Designing a minibinder against a SnoaL-like protein

The target is a SnoaL-like protein from Microbacterium agarici, or possibly one domain of it. The binding site lies mostly on beta strands and mixes hydrophobic, aromatic, polar and charged side chains.

Target sequence: MEINLPSDCGNAPRTIIVGEFVAKWAQGESDAVAEWLADEARWSIVGEGTHLGPRGSREAIPRITAERLDVLSIVAHGRFASCDGYLEAGTTRIAFSHVFRFAGASKSAKVAELRTYLVQTS

Starting binder, 83 residues: SERLREFVAQVVEHLAALVVMAAEGDLPPDLVERVIRNHEELVELAFDRAGSPADELRREFRAVIEVLRRMVDEVAERRRRRQ

The predicted pose of the binder on its target:
């Protein structure tokens, strides 16, 4: 998989963590994604439903085997973060956004809430 | 269309929160403008799939985006004047 992360969104620890999270998510590595989810995490996929706990990663990984991930922006401040971009596989392109709320402000805090927007463009 | 309206409302809420953070000095306005543009593209793709029944919601969304853009532009202008 080709992975393109933005170079101009800062180097805060939370920004780096989000970049790692979205890369593992795009690769379909549900166990790696689950390590970042709090025990009581709520992961809402708009238009699909809400998944509870670290096992939610199994339901939230992309349904395509992506060949390319382009992350266009990463934003982080306090307990809040978000990222947006595209997944591509052949002629299939999925626009995505992830909005995170972490359980605390420390860099080791896990994700307490996650909202994902997905729109397939082809 | 209730699902699409909820989707759009949640995106607007997210973007509005980012604009507030920019106004408070917590985020760079250039970055927030980029996120607004990226989400506008994402939502427009959702509207394209929904077709003409969503035209009113599409117009409402575009109006809100213009307001948010103007607010971010004002934040960016204020920061330039203080430098």
């Amino acid at each position: 998989m080709e992975i393109n992360l933005p170079s101009d969104c800062g180097n805060a620890p939370r920004t780096i963590i989000v970049g790692e999270f979205v890369a593992k998510w795009a690769q379909g590595e549900s166990d790696a994604v689950a390590e970042w989810l709090a025990d009581e995490a709520r992961w809402s996929i708009v238009g699909e439903g809400t998944h509870l706990g670290p096992r939610g990663s199994r339901e939230a990984i992309p349904r395509i085997t992506a060949e390319r991930l382009d992350v266009l922006s990463i934003v982080a401040h306090g307990r809040f973060a978000s990222c947006d971009g595209y997944l591509e596989a052949g002629t299939t392109r999925i626009a995505f956004s992830h909005v995170f709320r972490f359980a605390g402000a420390s860099k080791s805090a896990k994700v307490a809430e996650l909202r994902t927007y997905l729109v397939q463009t082809s | 269309s209730e699902r699409l309206r909820e989707f759009v409302a949640q995106v607007v809420e997210h973007l509005a929160a980012l604009v507030v953070m920019a106004a408070e000095g917590d985020l760079p306005p250039d970055l927030v403008e980029r996120v607004i543009r990226n989400h506008e593209e994402l939502v427009e793709l959702a509207f394209d799939r929904a077709g003409s029944p969503a035209d009113e919601l599409r117009r409402e969304f575009r109006a809100v985006i213009e307001v948010l853009r103007r607010m971010v532009d004002e934040v960016a202008e204020r920061r330039r004047r203080r430098q």

The binder meets the site with its first two helices and the loop between them. Each variant is compared with the parent, meaning the best design so far. All structures and outcomes here come from structure prediction rather than measurement, and real binding may differ.

Problem: What does p.Val35Ile do in the binder's second helix?

Solution: The modelled interface deteriorates sharply. Binder Val35 only grazes target Ser73, Val75 and Asp84, whereas isoleucine rests against Val75. That contact does not explain the loss, though there may be little room for an extra carbon. The parent stays.

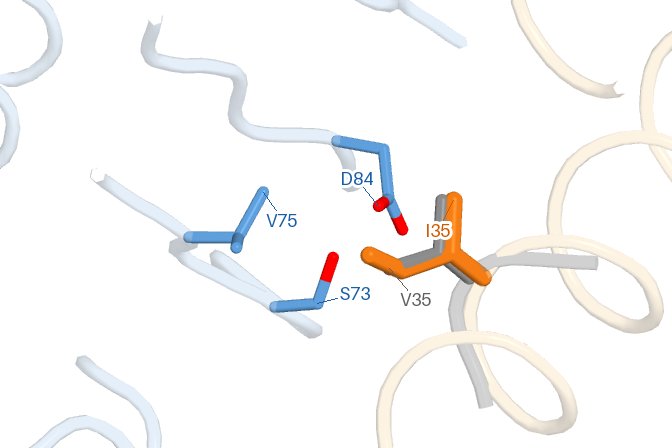
Position 35 in p.Val35Ile near target Ser73, Val75 and Asp84, with the old side chain gray, the new one orange and target residues blue. Throughout, dashed lines are the polar contacts of just the one model drawn; a bond that most other predictions lack is treated as absent in the text.

Problem: What follows from p.Phe7Ser/p.Leu45Ala, one replacement in each helix?

Solution: A large deterioration follows. Binder Phe7 covers target Val46, Tyr117 and Val119, but serine keeps only Val46. Binder Ala45 touches target Val119 where leucine touched Thr121, and binder Arg49 loses its hydrogen bond to the target backbone at Gln120. Lost hydrophobic surface is a plausible cause, but neither replacement can be singled out. Both are dropped.

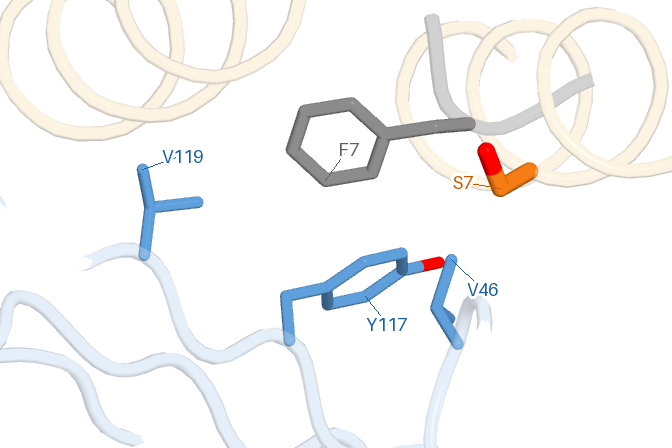
The p.Phe7Ser replacement beside target Val46, Tyr117 and Val119.

Problem: How does p.Phe7Ser/p.Asn38Ser fare?

Solution: The modelled interface deteriorates severely, and the binder cannot be placed reliably. In the parent, binder Asn38 lies against target Leu72 and Asp84 and hydrogen bonds to the latter. Shortening it along with Phe7 may remove too much support at once. The variant is discarded.

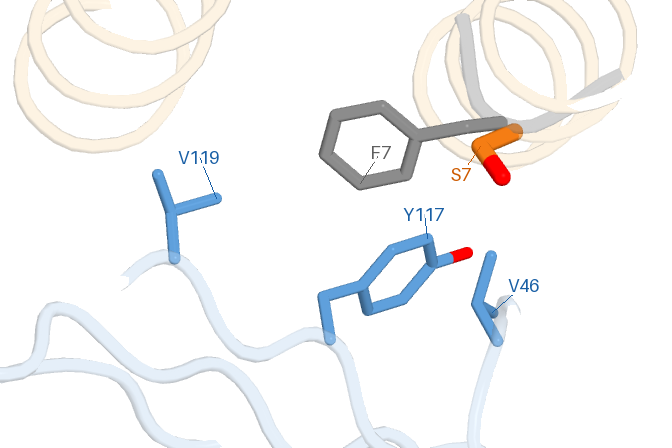
The p.Phe7Ser replacement, overlaid on the parent's pose, with target Val46, Tyr117 and Val119.

Problem: And p.Asn38Ser alone?

Solution: The interface deteriorates plainly. Serine still hydrogen bonds to target Asp84 but no longer nestles against it or Leu72. Binder His14 gains a hydrogen bond to target Ser82, while binder His14, Leu18 and Met21 all leave target Phe80. A hydrogen bond from so short a side chain seems insufficient here, and Asn38 stays.

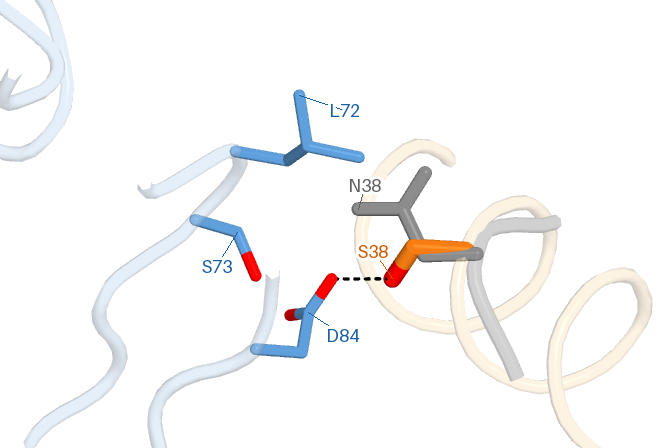
The p.Asn38Ser replacement near target Leu72, Ser73 and Asp84.

Problem: What happens with p.Gln10Ile/p.Val35Tyr, spanning both helices?

Solution: The modelled interface deteriorates greatly, leaving no dependable pose. Binder Gln10 normally lies along target Arg115 and Tyr117, polar neighbours to which isoleucine offers no side-chain hydrogen bond. Tyrosine may also crowd position 35, as isoleucine may have done, but the effects cannot be separated. Neither is kept.

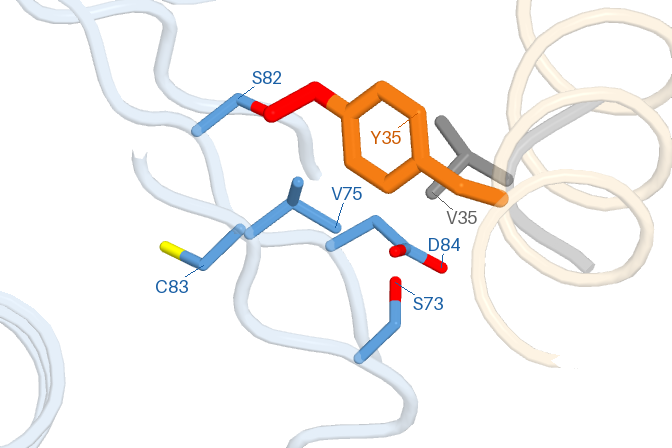
The p.Val35Tyr replacement among target Ser73, Val75, Ser82, Cys83 and Asp84.

Problem: What is the effect of p.Phe7Tyr/p.Ala46Leu?

Solution: It is a large deterioration. Binder Tyr7 keeps target Val46 and Tyr117 but loses Val119, which binder Leu46 touches just as alanine did. Binder His14 also leaves target Phe80. Two enlarged side chains may compete for space around Val119, although either could be responsible alone. The parent stands.

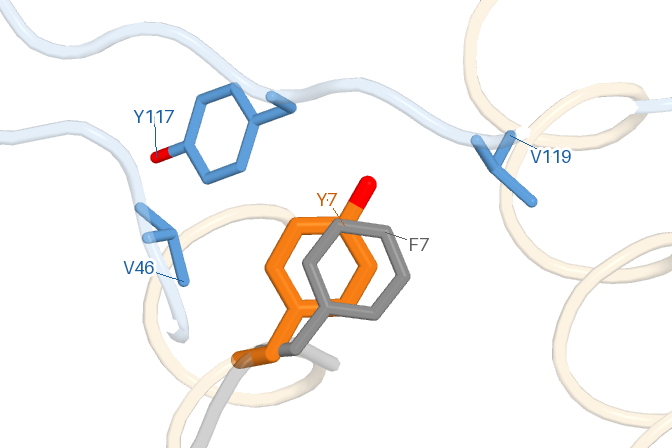
The p.Phe7Tyr replacement with target Val46, Tyr117 and Val119.

Problem: How does the second helix take p.Asn38Asp?

Solution: The modelled interface improves. Binder Asp38 still lies against target Asp84, but it gives up the hydrogen bond and the Leu72 contact and brings like charges together, which is normally unfavourable. Elsewhere, binder His14 gains contact with target Arg115 and a hydrogen bond to Tyr117, and binder Leu27 reaches target His77. Binder Gln10 leaves target Tyr117, while binder His14 and Met21 leave Phe80. The local contacts do not explain the gain, which may come from this wider resettling. This variant becomes the parent.

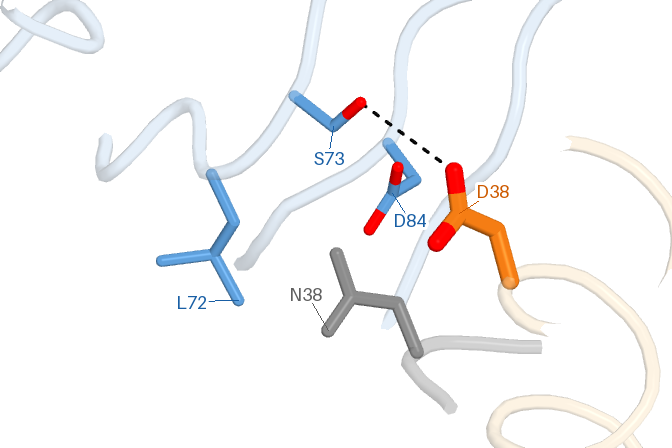
The p.Asn38Asp replacement near target Leu72, Ser73 and Asp84.

Problem: What comes of p.Leu27Lys/p.Leu45Ala, in the loop and second helix?

Solution: The interface deteriorates badly, and the binder's placement becomes uncertain. Binder Leu27 had rested on target His77 and Phe80, and binder Leu45 on target Tyr86 and Thr121. A charge beside the first pair or a gap beside the second could be at fault. Both replacements are dropped.

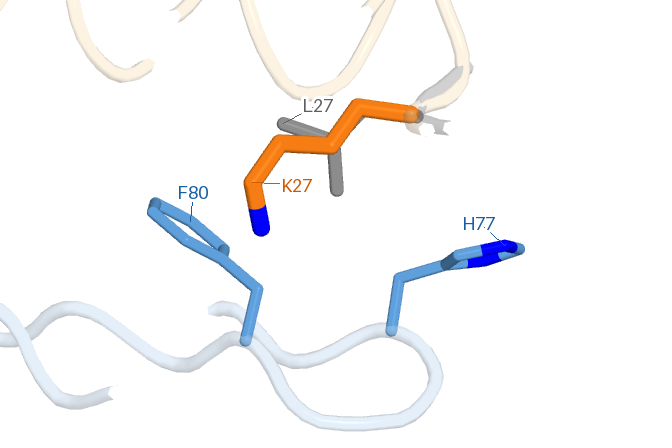
The p.Leu27Lys replacement, overlaid on the parent's pose, with target His77 and Phe80.

Problem: What about p.Leu45Ile, which exchanges one isomer for another?

Solution: The modelled interface deteriorates by a wide margin. Isoleucine retains target Tyr86 and Thr121 and adds Val119, so the contacts offer no explanation. Its branch near the backbone may suit this helical position poorly. Leucine remains.

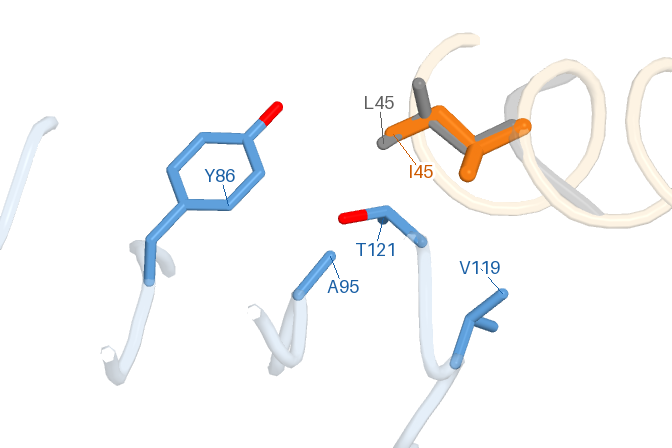
The p.Leu45Ile replacement with target Tyr86, Ala95, Val119 and Thr121.

Problem: And p.Leu45Gln at the same position?

Solution: Here the modelled interface improves. Binder Gln45 preserves leucine's contacts with target Tyr86 and Thr121 and adds a hydrogen bond to Tyr86. Both target residues carry hydroxyl groups, so a long, flexible side chain with a polar tip probably suits them better than a purely hydrophobic one. Gln45 joins Asp38 in the parent.

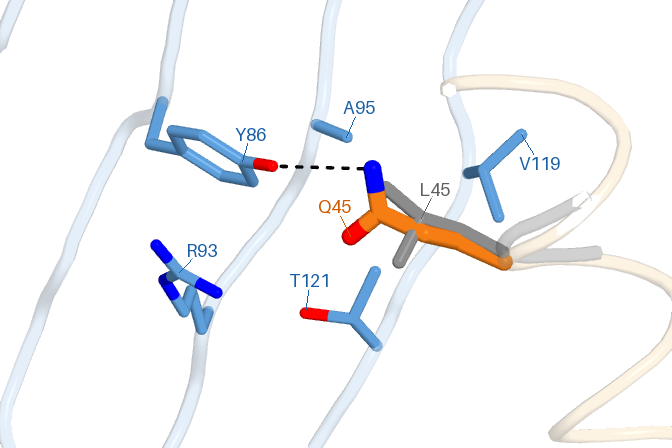
The p.Leu45Gln replacement with target Tyr86, Arg93, Ala95, Val119 and Thr121.

Problem: What does p.Glu6Gln do in the first helix?

Solution: The interface is essentially unchanged. Neither side chain makes a lasting contact with the target, so removing the charge presumably matters little. Glu6 is retained.

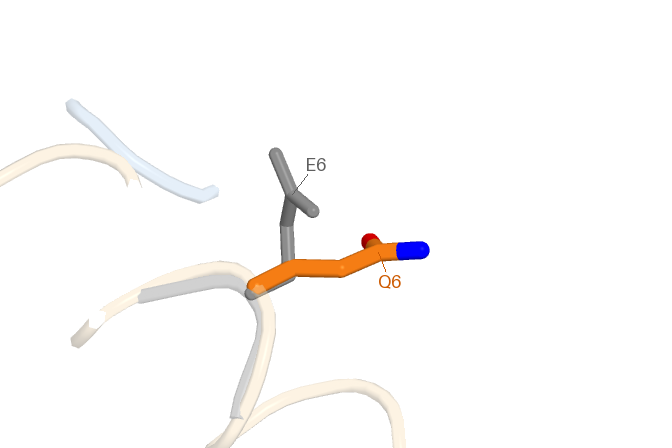
The p.Glu6Gln replacement, with no target residue near enough to draw.

Problem: How does p.Arg34Gln/p.Leu42Val fare in the second helix?

Solution: A steep deterioration leaves the binder without a trustworthy pose. In the parent, binder Arg34 hydrogen bonds to target Ser73 and leans on Val75, while binder Leu42 sits among target Phe96, Ser97, Tyr117 and Val119. Both replacements shorten the side chain and may fall short of these partners, though their shares are unknown. Neither is carried forward.

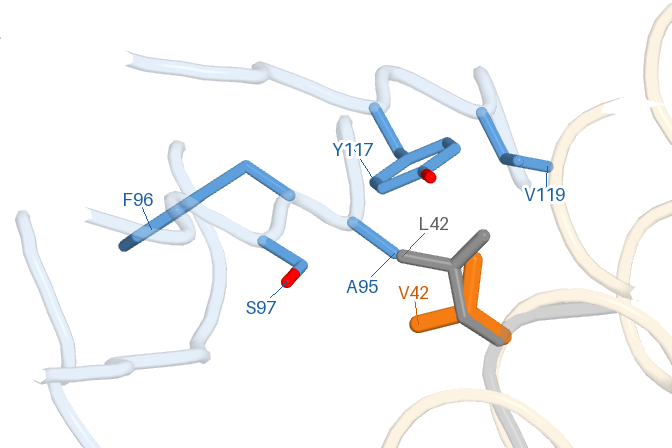
The p.Leu42Val replacement, overlaid on the parent's pose, with target Ala95, Phe96, Ser97, Tyr117 and Val119.

Problem: What happens with p.Val11Tyr in the first helix?

Solution: The modelled interface deteriorates drastically, and no reliable arrangement emerges. Binder Val11 sits directly against target Tyr117, where there is probably no space for another aromatic ring. Valine stays.

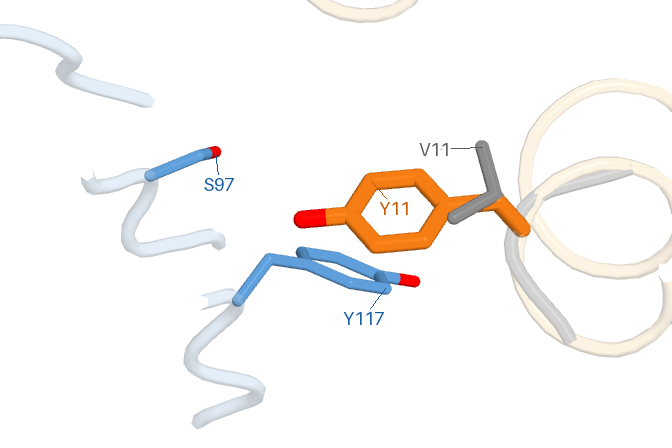
The p.Val11Tyr replacement, overlaid on the parent's pose, with target Ser97 and Tyr117.

Problem: What follows from p.Leu31His, early in the second helix?

Solution: The interface deteriorates heavily, with the pose left in doubt. Binder Leu31 fits against target Val75, His77 and Phe80, a largely nonpolar patch. A flat, polar imidazole probably fills it less well than leucine does. The parent is kept.

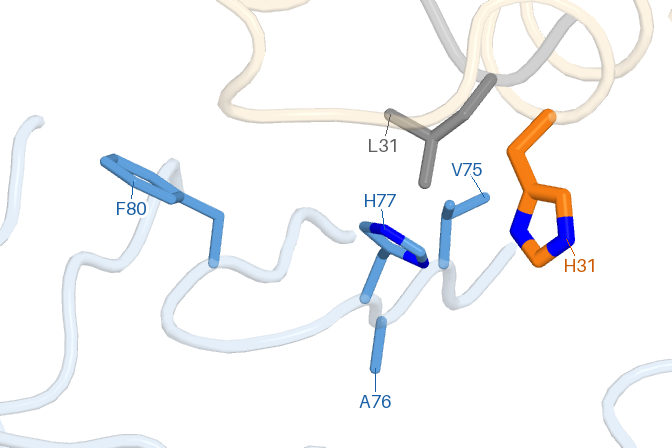
The p.Leu31His replacement among target Val75, Ala76, His77 and Phe80.

Problem: What does p.Phe7Ile/p.His14Asp do to the first helix's contribution?

Solution: The modelled interface improves. Binder Asp14 gives up histidine's contact with target Val99, keeps the hydrogen bond to Tyr117 and forms a salt bridge with Arg115. Binder Ile7 only brushes target Val46, Tyr117 and Leu118, a lighter touch than phenylalanine's. Meanwhile, binder Arg3 gains a salt bridge with target Glu48 and a hydrogen bond to the Leu118 backbone, and binder Glu6 meets target Gly47. Better charge pairing and a resettled helix are plausible reasons, but neither replacement is tested alone. Both enter the parent.

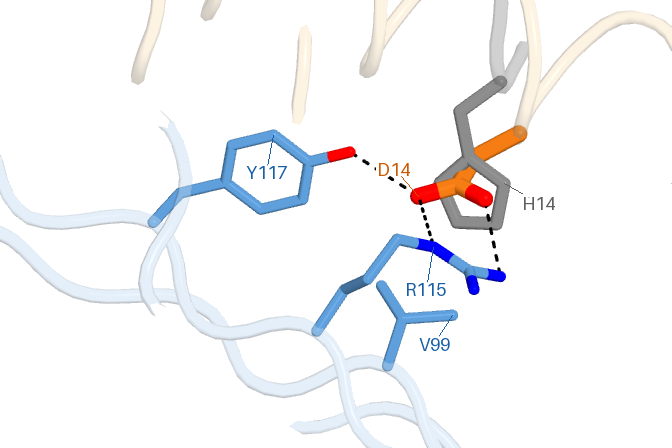
The p.His14Asp replacement with target Val99, Arg115 and Tyr117.

Problem: What is the effect of p.Val11Ala?

Solution: The modelled interface holds about level. Like valine, binder Ala11 touches target Tyr117 and hydrogen bonds to it through the backbone, which needs no particular side chain. Binder Leu31 gains target His77 and binder Arg49 bonds to the target backbone at Thr121, while binder His39 loses target Ser97. Being compact seems sufficient at position 11, and the parent keeps valine.

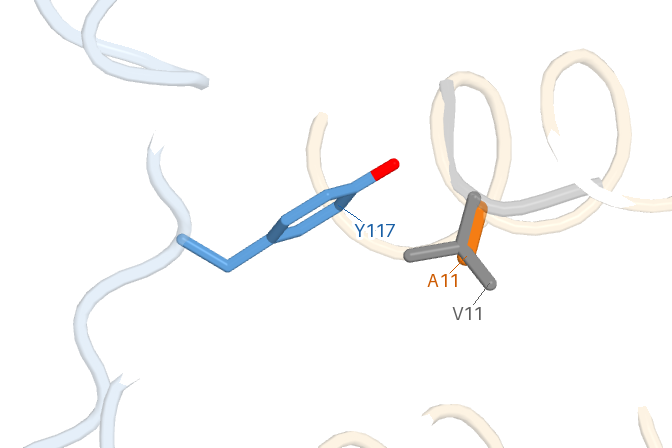
The p.Val11Ala replacement beside target Tyr117.

Problem: How does p.Leu18Ile/p.Gln45Asn fare, with one replacement in each helix?

Solution: The interface clearly deteriorates. Binder Ile18 still touches target Phe80, but binder Asn45 loses Tyr86, hydrogen bond included, and keeps only Thr121. Binder Leu31 and Val35 leave target Phe80, and binder Arg34 loses its bond to target Ser73. New contacts from binder Met21 to target Phe80 and binder Arg49 to the target Gln120 backbone do not compensate. Asparagine may be too short, although Ile18 could contribute. Neither is kept.

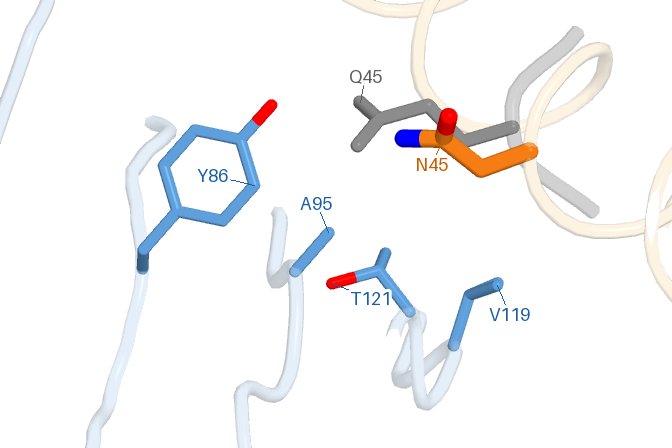
The p.Gln45Asn replacement with target Tyr86, Ala95, Val119 and Thr121.

The best design overall is p.Phe7Ile/p.His14Asp/p.Asn38Asp/p.Leu45Gln. Its modelled interface is confidently predicted and greatly improved over the start.

Final binder: SERLREIVAQVVEDLAALVVMAAEGDLPPDLVERVIRDHEELVEQAFDRAGSPADELRREFRAVIEVLRRMVDEVAERRRRRQ

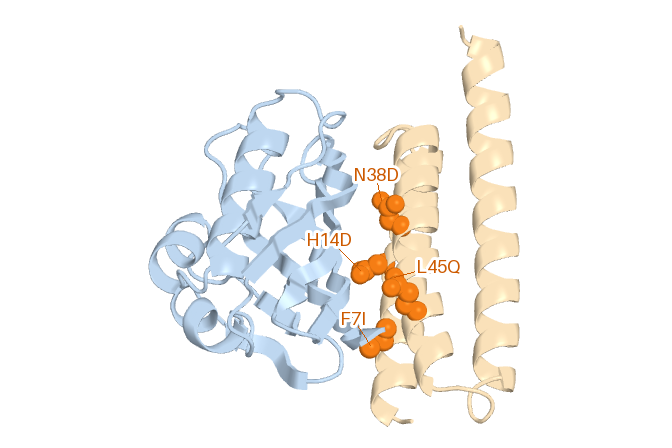
The whole final complex, with the target pale blue, the binder pale orange and side chains that differ from the start as orange spheres.

The predictions favor hydrophobic contacts flanked by well-placed polar groups. Binder Leu42 sits among target Ala95, Phe96, Ser97, Tyr117 and Val119, with binder His39 hydrogen bonding to Ser97. Binder Leu18, Leu27, Leu31 and Val35 together cover target Val75, His77 and Phe80. Position 11 needs a compact side chain against target Tyr117, and position 45 does best with glutamine, long enough to bond to target Tyr86. Aspartate at 14, introduced together with Ile7, pairs with target Arg115, while binder Arg3 pairs with target Glu48. Aspartate is also favored at 38, despite the nearby target Asp84, and in the final model it hydrogen bonds to target Ser73.

The predictions argue against added bulk at 11 or 35, histidine at 31, serine at 38 and isoleucine at 45. Serine or tyrosine at 7 and shorter side chains at 34, 42 or 45 also deserve caution, though they appear only in paired replacements.